The target is a TonB C-terminal domain-containing protein from Flavobacterium, and the sequence used here may be just one domain of it. The site spans a helix, a neighboring strand and the loops around them, offering hydrophobic side chains, backbone hydrogen-bonding groups and several positive charges.

Target sequence: MQNFLFLAIALFAFQMVSAQESTNVQDETIYYTADLEVRPEFYGGMAIFIKFIGTNYQVPDVKNLNGKVLVTFVVEKDGSLTNFKVRKDLGYGTGDEAIRVLKLSPKWKPGVLNGKNVRCAYSLPINVMGKL

The starting binder is a 122-residue nanobody: QVQLVESGGGLVQAGGSLRLSCAASGSISRFGWLGWYRQAPGKQRELVAVIYNRHLKFYADSVEGRSTISSDNAKNTVYLQLSSLKPEDTAVYYCNAEPPPDDWDSEDQDYWGQGTQVTVSS

Predicted complex (target, then binder):
């Protein structure tokens, strides 16, 4: 009885220390690509990323639609994309469409600073040319 | 067979501008990818700009805001306008055309020009 209780307390204390160490390693800093040693990247590189966007992005059927859609997001330490925001929009759902497509993305190669994966702000301009 | 021939390169002062042209020997309307790449000495070839399926344009971060890609289907020509040129833009620039993503014909291929040299002096 006493040995089991002592063992249970020791295991609980070990779990608490392990949990605390895990939470204490959290780094919430978001870096800009210009400050990184290695920039975040879609696996396969820029050309493959553009083909991914182009294949999935639906341009609205609006005459003379022409301009830039600008979306920002965070590339997380694990390569997931979060915190999407439309910075510039052409209307007609063009900004929301960019976010929809980005949410289909597989994980990216994360940015690297000082040999560690870091969170990175990423800016994506898409130049849209409407039909006609 | 399509042949791509680049022109418009040369020596330019930093802060200057150039317009690169890529003349195709056949219709460019059948390509889903019309792009410009560049390769500096000792570096890997990198994408500069692309037109995707005639309705999306993309630019590398290094040229965003100071470059414009365009095409003229009647002349079968793709253009790259570069402005605010920097010494880092010194490279051989290549035109590239690729078939649509859903082209399953194995005889269709990617086409490359032979390149045009751009040299930016300080």

Residues are numbered sequentially along each chain, not by an antibody scheme, and every substitution is in the binder. All structures and outcomes described here are computed predictions, with no experimental measurement behind them.

At the start, binder W33 in CDR1 and V50, Y52 and F58 in CDR2 lie against the target helix. The backbone of binder H55 and K57 pairs with the target strand at M129 and N127, while binder L56 sits among target Y57, V59 and V128. Binder D61, E64 and E98 form salt bridges with target R39, K68 and K51, respectively. This nanobody is the initial running best, and each design is built from and compared with the running best of the moment.

Design 1 combines Y52W and Y59E. Binder Y52 rests on target K51 and G54 and hydrogen-bonds to T55, whereas binder Y59 only grazes target M46 and N127. Predicted binding is greatly reduced, and the model cannot place the nanobody reliably. Either the larger ring or the new charge could be responsible, and this design cannot separate them.

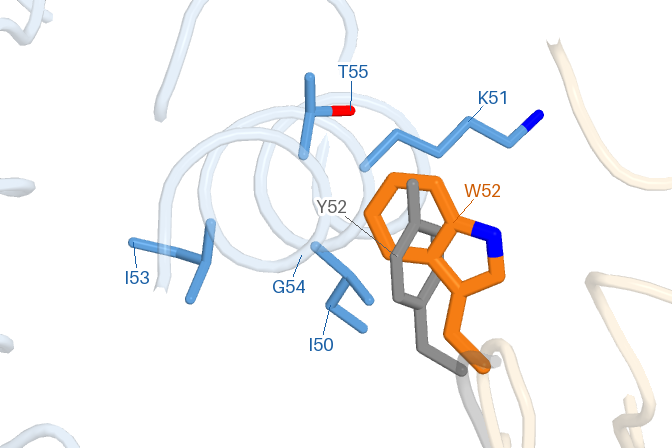
Y52W near target I50, K51, I53, G54 and T55, with the variant laid onto the earlier pose; the old side chain is gray, the new one orange and the target's residues blue. Here and below, any dashes link polar atoms that lie close in one sampled model; the discussion ignores those that don't recur across predictions.

Design 2 carries W33Q, I51G, F58Q and Y59Q. Binder W33 covers target A47, I50 and K51, and binder F58 meets target I50, I53 and I126. Binder I51 brushes target M129, and Y59 has the same light contacts as before. The set is predicted to be strongly deleterious, with no dependable pose. Replacing aromatic rings with polar glutamines plausibly gives up hydrophobic packing, though no single substitution can be blamed.

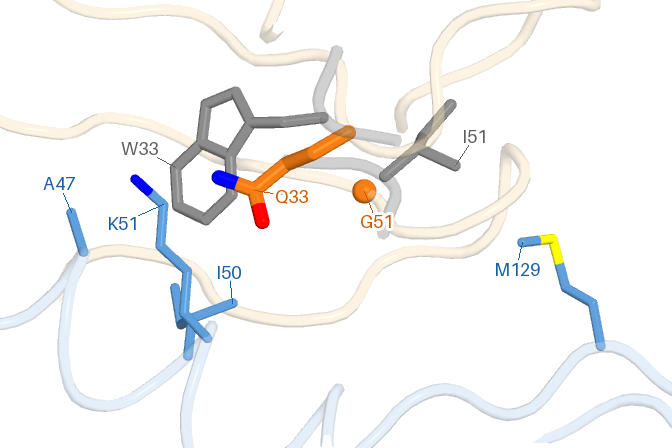
W33Q and I51G with target A47, I50, K51 and M129, the variant laid onto the earlier pose.

Design 3 tests I51G alone, removing a side chain that scarcely reaches target M129. It is expected to reduce affinity sharply, and again no reliable complex emerges. So faint a contact hardly explains the loss. The isoleucine may instead support the shape of CDR2, which a flexible glycine would not.

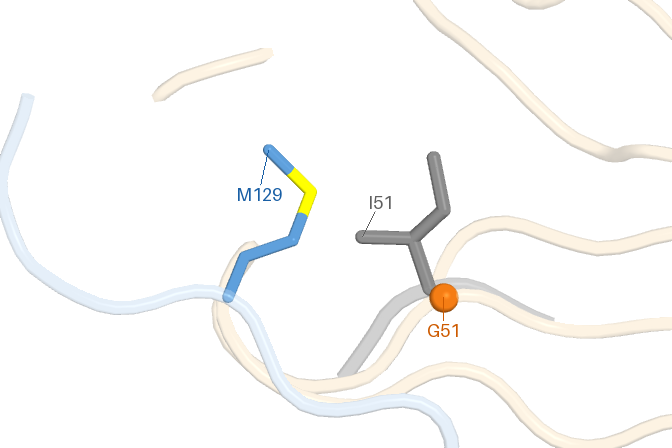
I51G beside target M129.

Design 4 pairs W33L with R54K, changing the binder's tryptophan on target A47, I50 and K51 and an arginine that just skims target M129. Predicted binding falls steeply, and the placement is uncertain. Lysine keeps the charge while leucine offers much less surface than tryptophan, so W33L is the likelier cause, although it is not isolated.

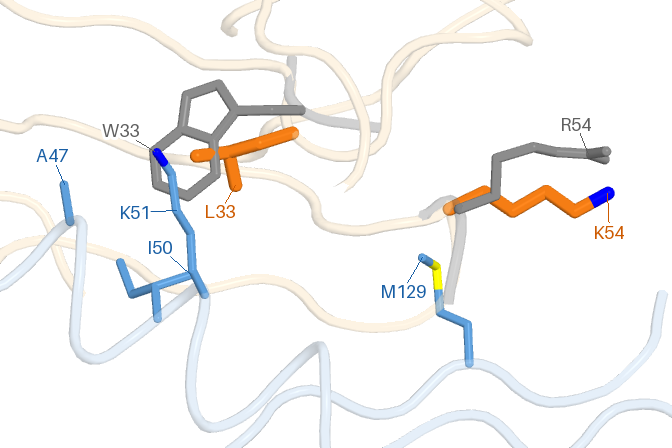
W33L and R54K with target A47, I50, K51 and M129.

Design 5 makes the single substitution H55R, where the histidine's backbone hydrogen-bonds to that of target M129. Predicted binding is improved, and this becomes the running best. The arginine keeps the backbone pairing, adds a hydrogen bond to the M129 backbone and lies against target V59 and K131. Binder I51 now packs on target M129, and binder K57 gains a hydrogen bond to target N127. The long side chain seems to secure this end of the strand pairing, enough to outweigh the nearby like charge of K131.

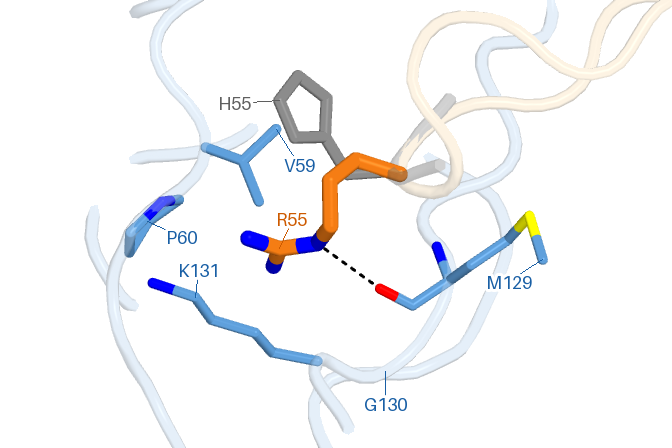
H55R among target V59, P60, M129, G130 and K131.

Design 6 introduces G32D, Y52W, K57S and E107D. In the running best, binder Y52 touches target G54 and hydrogen-bonds to T55, while binder K57 bonds to target N127 and leans on N127 and M129. Binder G32 and E107 make no lasting contact. The combination is expected to enhance affinity, and all of it is carried forward. Binder W52 covers target K51 and G54, exchanging the bond to T55 for one to the G54 backbone. Binder S57 keeps the bonds to target N127 and the packing on M129.

A broad ring may suit the flat patch that a glycine leaves on the target helix, though the credit is shared. Since tryptophan is accommodated here, Y59E becomes the stronger suspect in design 1, allowing for the different background.

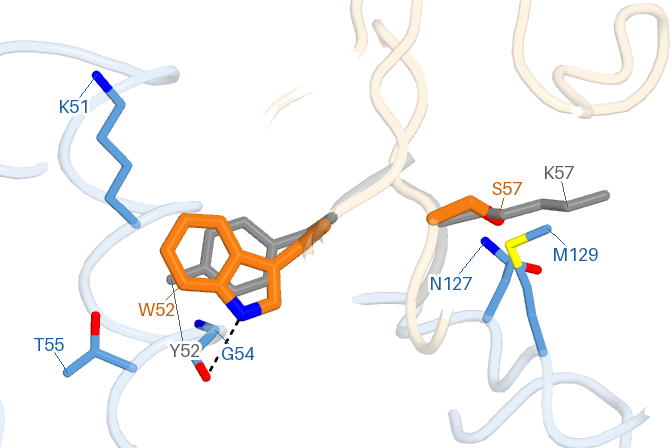
K57S and Y52W with target K51, G54, T55, N127 and M129.

Design 7 applies R54S, R55I, F58L and Y59L. Binder R54 lightly touches target M129 and L132, and binder R55 lies on target V59 and pairs with M129. Binder F58 contacts target I50, I53 and I126, and binder Y59 rests on target N127. A large drop in affinity is predicted, without a trustworthy pose. Losing the arginine's reach at 55 and both aromatic rings could each contribute.

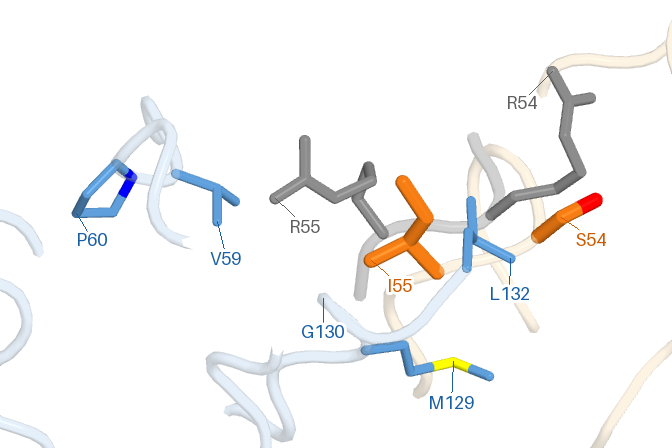
R55I and R54S near target V59, P60, M129, G130 and L132, the variant laid onto the earlier pose.

Design 8 brings together R54G and D108E. Binder R54 has only its glancing contacts with target M129 and L132, and D108 in CDR3 has no steady partner. The pair is predicted to be beneficial and joins the running best. Binder G54 still only grazes target M129, and E108 remains unengaged, so contacts do not explain the gain. Glycine might ease the CDR2 turn, or removing a positive charge might suit this basic site.

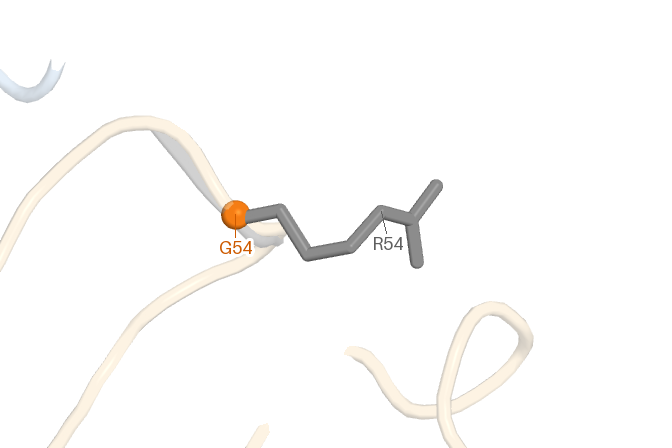
R54G, with no target residue close enough to be drawn.

Design 9 tries I51W and S57H. Both original residues pack on target M129, and the serine also hydrogen-bonds to target N127. Predicted binding is much reduced. Binder H57 preserves those interactions and adds packing on N127, but binder W51 has no stable target contact. This points toward the tryptophan, perhaps too bulky for the isoleucine's place, without proving it responsible.

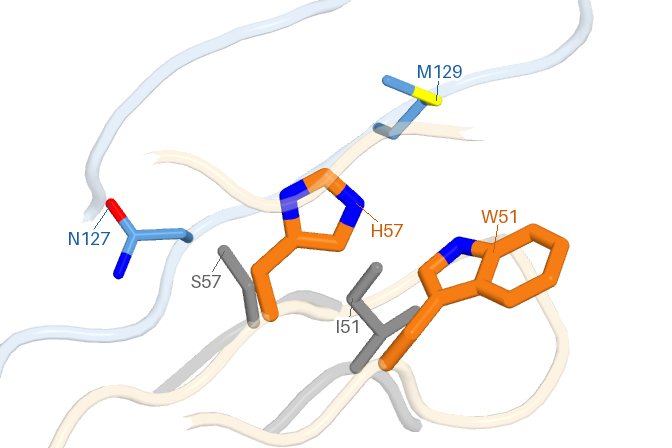
S57H and I51W with target N127 and M129.

Design 10 makes only I51T, again at the residue against target M129. The change is predicted to be strongly deleterious. Threonine hardly reaches the methionine, and binder S57 loses its packing there too. Threonine is branched like isoleucine but smaller and polar. Taken with glycine and tryptophan, it suggests that binder position 51 needs a hydrophobic side chain of closely matched size.

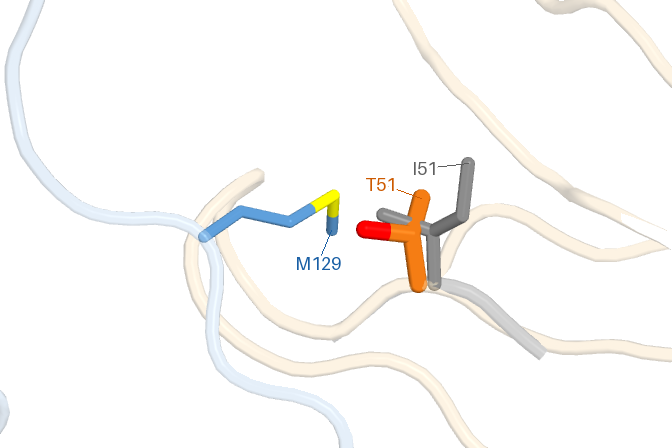
I51T next to target M129.

Design 11 changes much of CDR2 through W52M, L56V, S57I and F58W. Binder W52 and F58 lie along the target helix, binder L56 sits among target Y57, V59 and V128, and binder S57 pairs with target N127. Expected affinity is far lower, and the nanobody adopts a different pose. Binder M52, I57 and W58 now touch target M46, A47 and I50, respectively, while binder V56 has no steady contact. The pairing with N127 is gone, suggesting that the reshaped loop no longer fits between helix and strand.

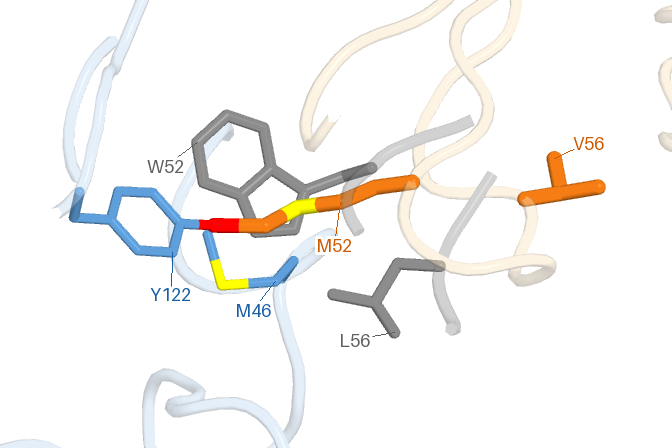
L56V and W52M with target M46 and Y122, the old binder laid onto the new pose.

Design 12 turns to CDR3 with P101E and W104T, where neither original residue consistently touches the target. Predicted binding is improved, and both substitutions enter the running best. The new residues make no steady contact either, leaving the cause open. Added negative charge in the vicinity of target K51, or a change in the loop's preferred shape, might help.

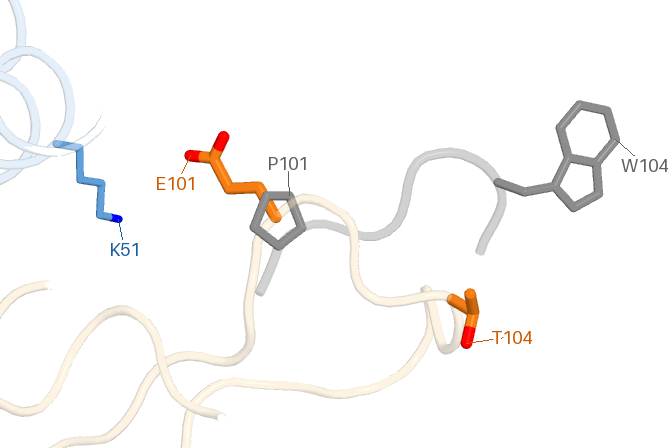
P101E and W104T with target K51.

Design 13 tests L56W by itself. In the running best, this leucine nestles among target Y57, V59, I126 and V128. The substitution is expected to reduce affinity substantially. Tryptophan contacts target I53, G54 and I126, giving up Y57, V59 and V128. The ring appears too large for the leucine's pocket and settles toward the helix.

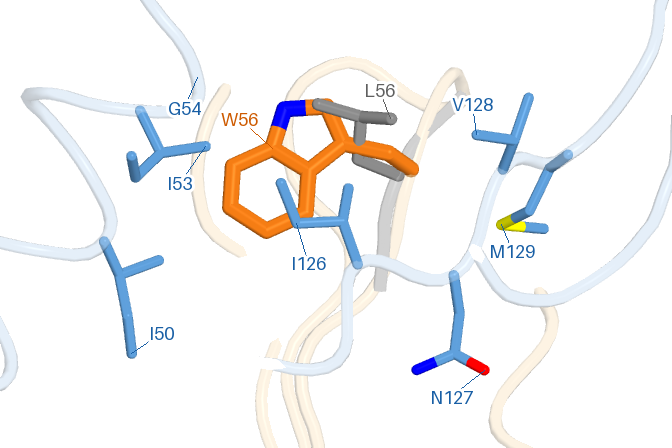
L56W among target I50, I53, G54, I126, N127, V128 and M129.

Design 14 combines the reversions W52Y, S57K and D107E with Q109K. Binder W52 covers target K51 and G54 and bonds to the G54 backbone, and binder S57 engages target N127 and M129. Binder D107 and Q109 have no persistent contacts. Predicted binding is reduced. Tyrosine keeps the packing but lacks the hydrogen bond, lysine retains the serine's interactions, and binder I51 loses its packing on target M129. Those losses, or the added positive charge, may account for the decline.

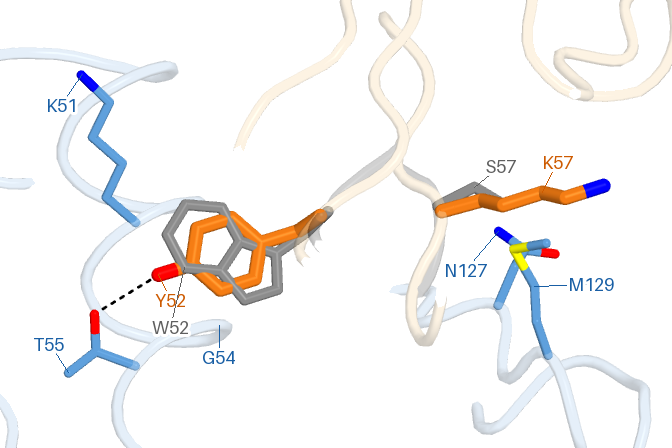
S57K and W52Y with target K51, G54, T55, N127 and M129.

Design 15 pairs W33M with L56F, altering the tryptophan on target A47, I50 and K51 and the leucine on target Y57, V59, I126 and V128. Together they are predicted to be highly deleterious. Methionine retains only A47, while phenylalanine keeps the leucine's partners and adds target G54. Binder F58 leaves target I53 and I126 and picks up M46, and binder S57 stops packing on target M129. A new salt bridge from binder E101 to target K51 evidently does not make up for the disturbed hydrophobic center.

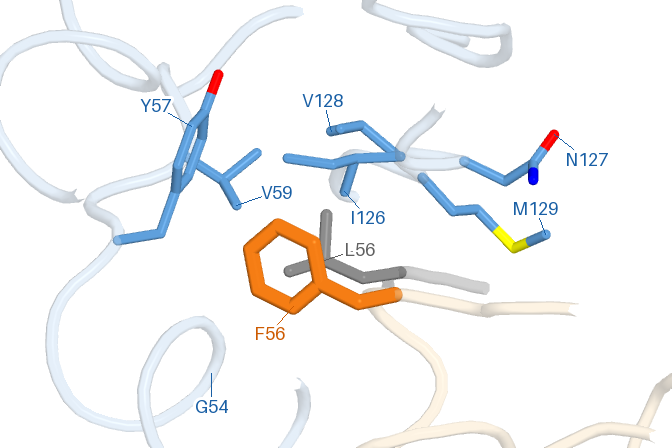
L56F with target G54, Y57, V59, I126, N127, V128 and M129.

Design 16 combines L56F with G54M, replacing the same pocket leucine and the binder glycine that skims target M129. Here too, predicted binding is greatly reduced. The methionine gains no real contact, the phenylalanine again adds target G54, and binder S57 again loses its packing on target M129. That shared loss suggests the ring crowds the pocket and nudges the adjoining strand, though L56F is never tested alone.

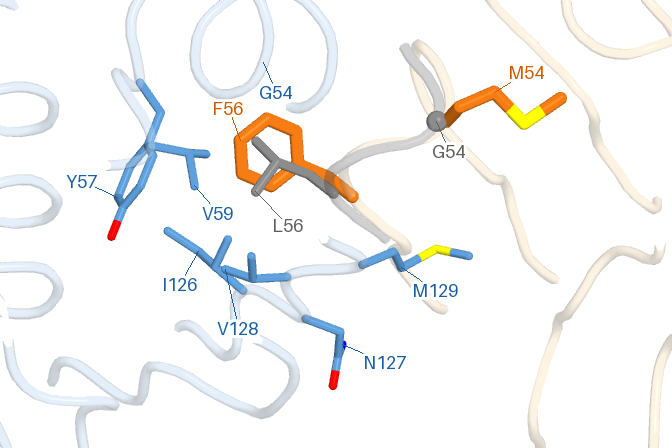
L56F and G54M with target G54, Y57, V59, I126, N127, V128 and M129.

Design 17 makes W52Y and S57T, at the tryptophan on target K51 and G54 and the serine on target N127 and M129. The pair is expected to reduce affinity. Threonine reproduces the serine's contacts, whereas tyrosine keeps only the packing on target G54, without the hydrogen bond. As in design 14, this is consistent with a preference for tryptophan at binder position 52, although position 57 changes with it both times.

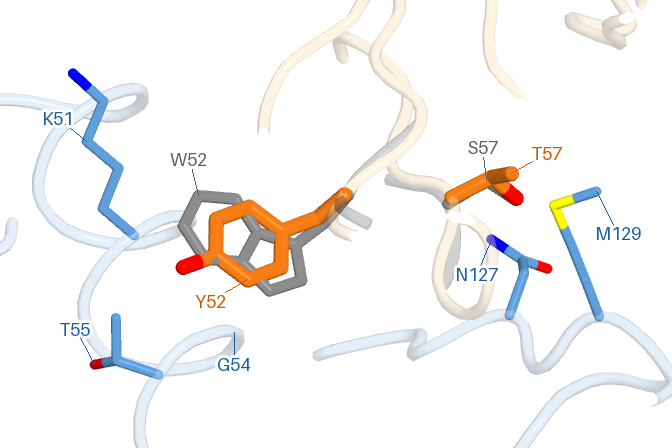
S57T and W52Y with target K51, G54, T55, N127 and M129.

The overall best is design 12, which carries G32D, Y52W, R54G, H55R, K57S, P101E, W104T, E107D and D108E. Its interface is modelled with confidence, and its predicted binding is far better than that of the starting nanobody.

Final sequence: QVQLVESGGGLVQAGGSLRLSCAASGSISRFDWLGWYRQAPGKQRELVAVIWNGRLSFYADSVEGRSTISSDNAKNTVYLQLSSLKPEDTAVYYCNAEPPEDDTDSDEQDYWGQGTQVTVSS

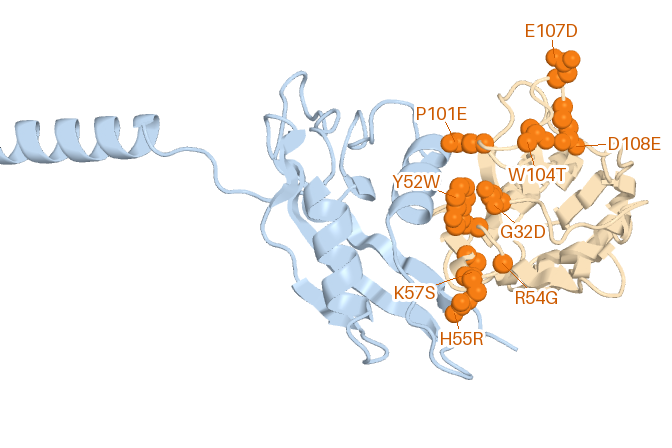
The whole final complex, with the target pale blue, the binder pale orange and the side chains that differ from the start as orange spheres.

For this target, the predictions favor a CDR2 that pairs its backbone with target N127 and M129 while presenting hydrophobic side chains to the helix. Binder W33 and F58 supply broad aromatic surfaces around target I50, with V50 alongside. Every design replacing W33 or F58 fares far worse, though always with other substitutions present. Tryptophan appears best at binder 52, over target K51 and G54, and arginine at binder 55 is the one benefit predicted from a substitution made alone. Binder Y59 is also worth keeping, on less direct evidence.

Fit seems to matter more than bulk at binder I51, against target M129, and at binder L56, in the pocket of target Y57, V59, I126 and V128. Avoid shrinking or enlarging the isoleucine, putting an aromatic ring in place of the leucine, or reshaping most of CDR2 at once. Binder 57 keeps its backbone pairing with several side chains, and the favored designs have serine there and glycine at binder 54. Around the edge, the predictions favor retaining binder D61, E64 and E98 opposite target R39, K68 and K51, and they tentatively prefer an acidic binder surface to added lysines.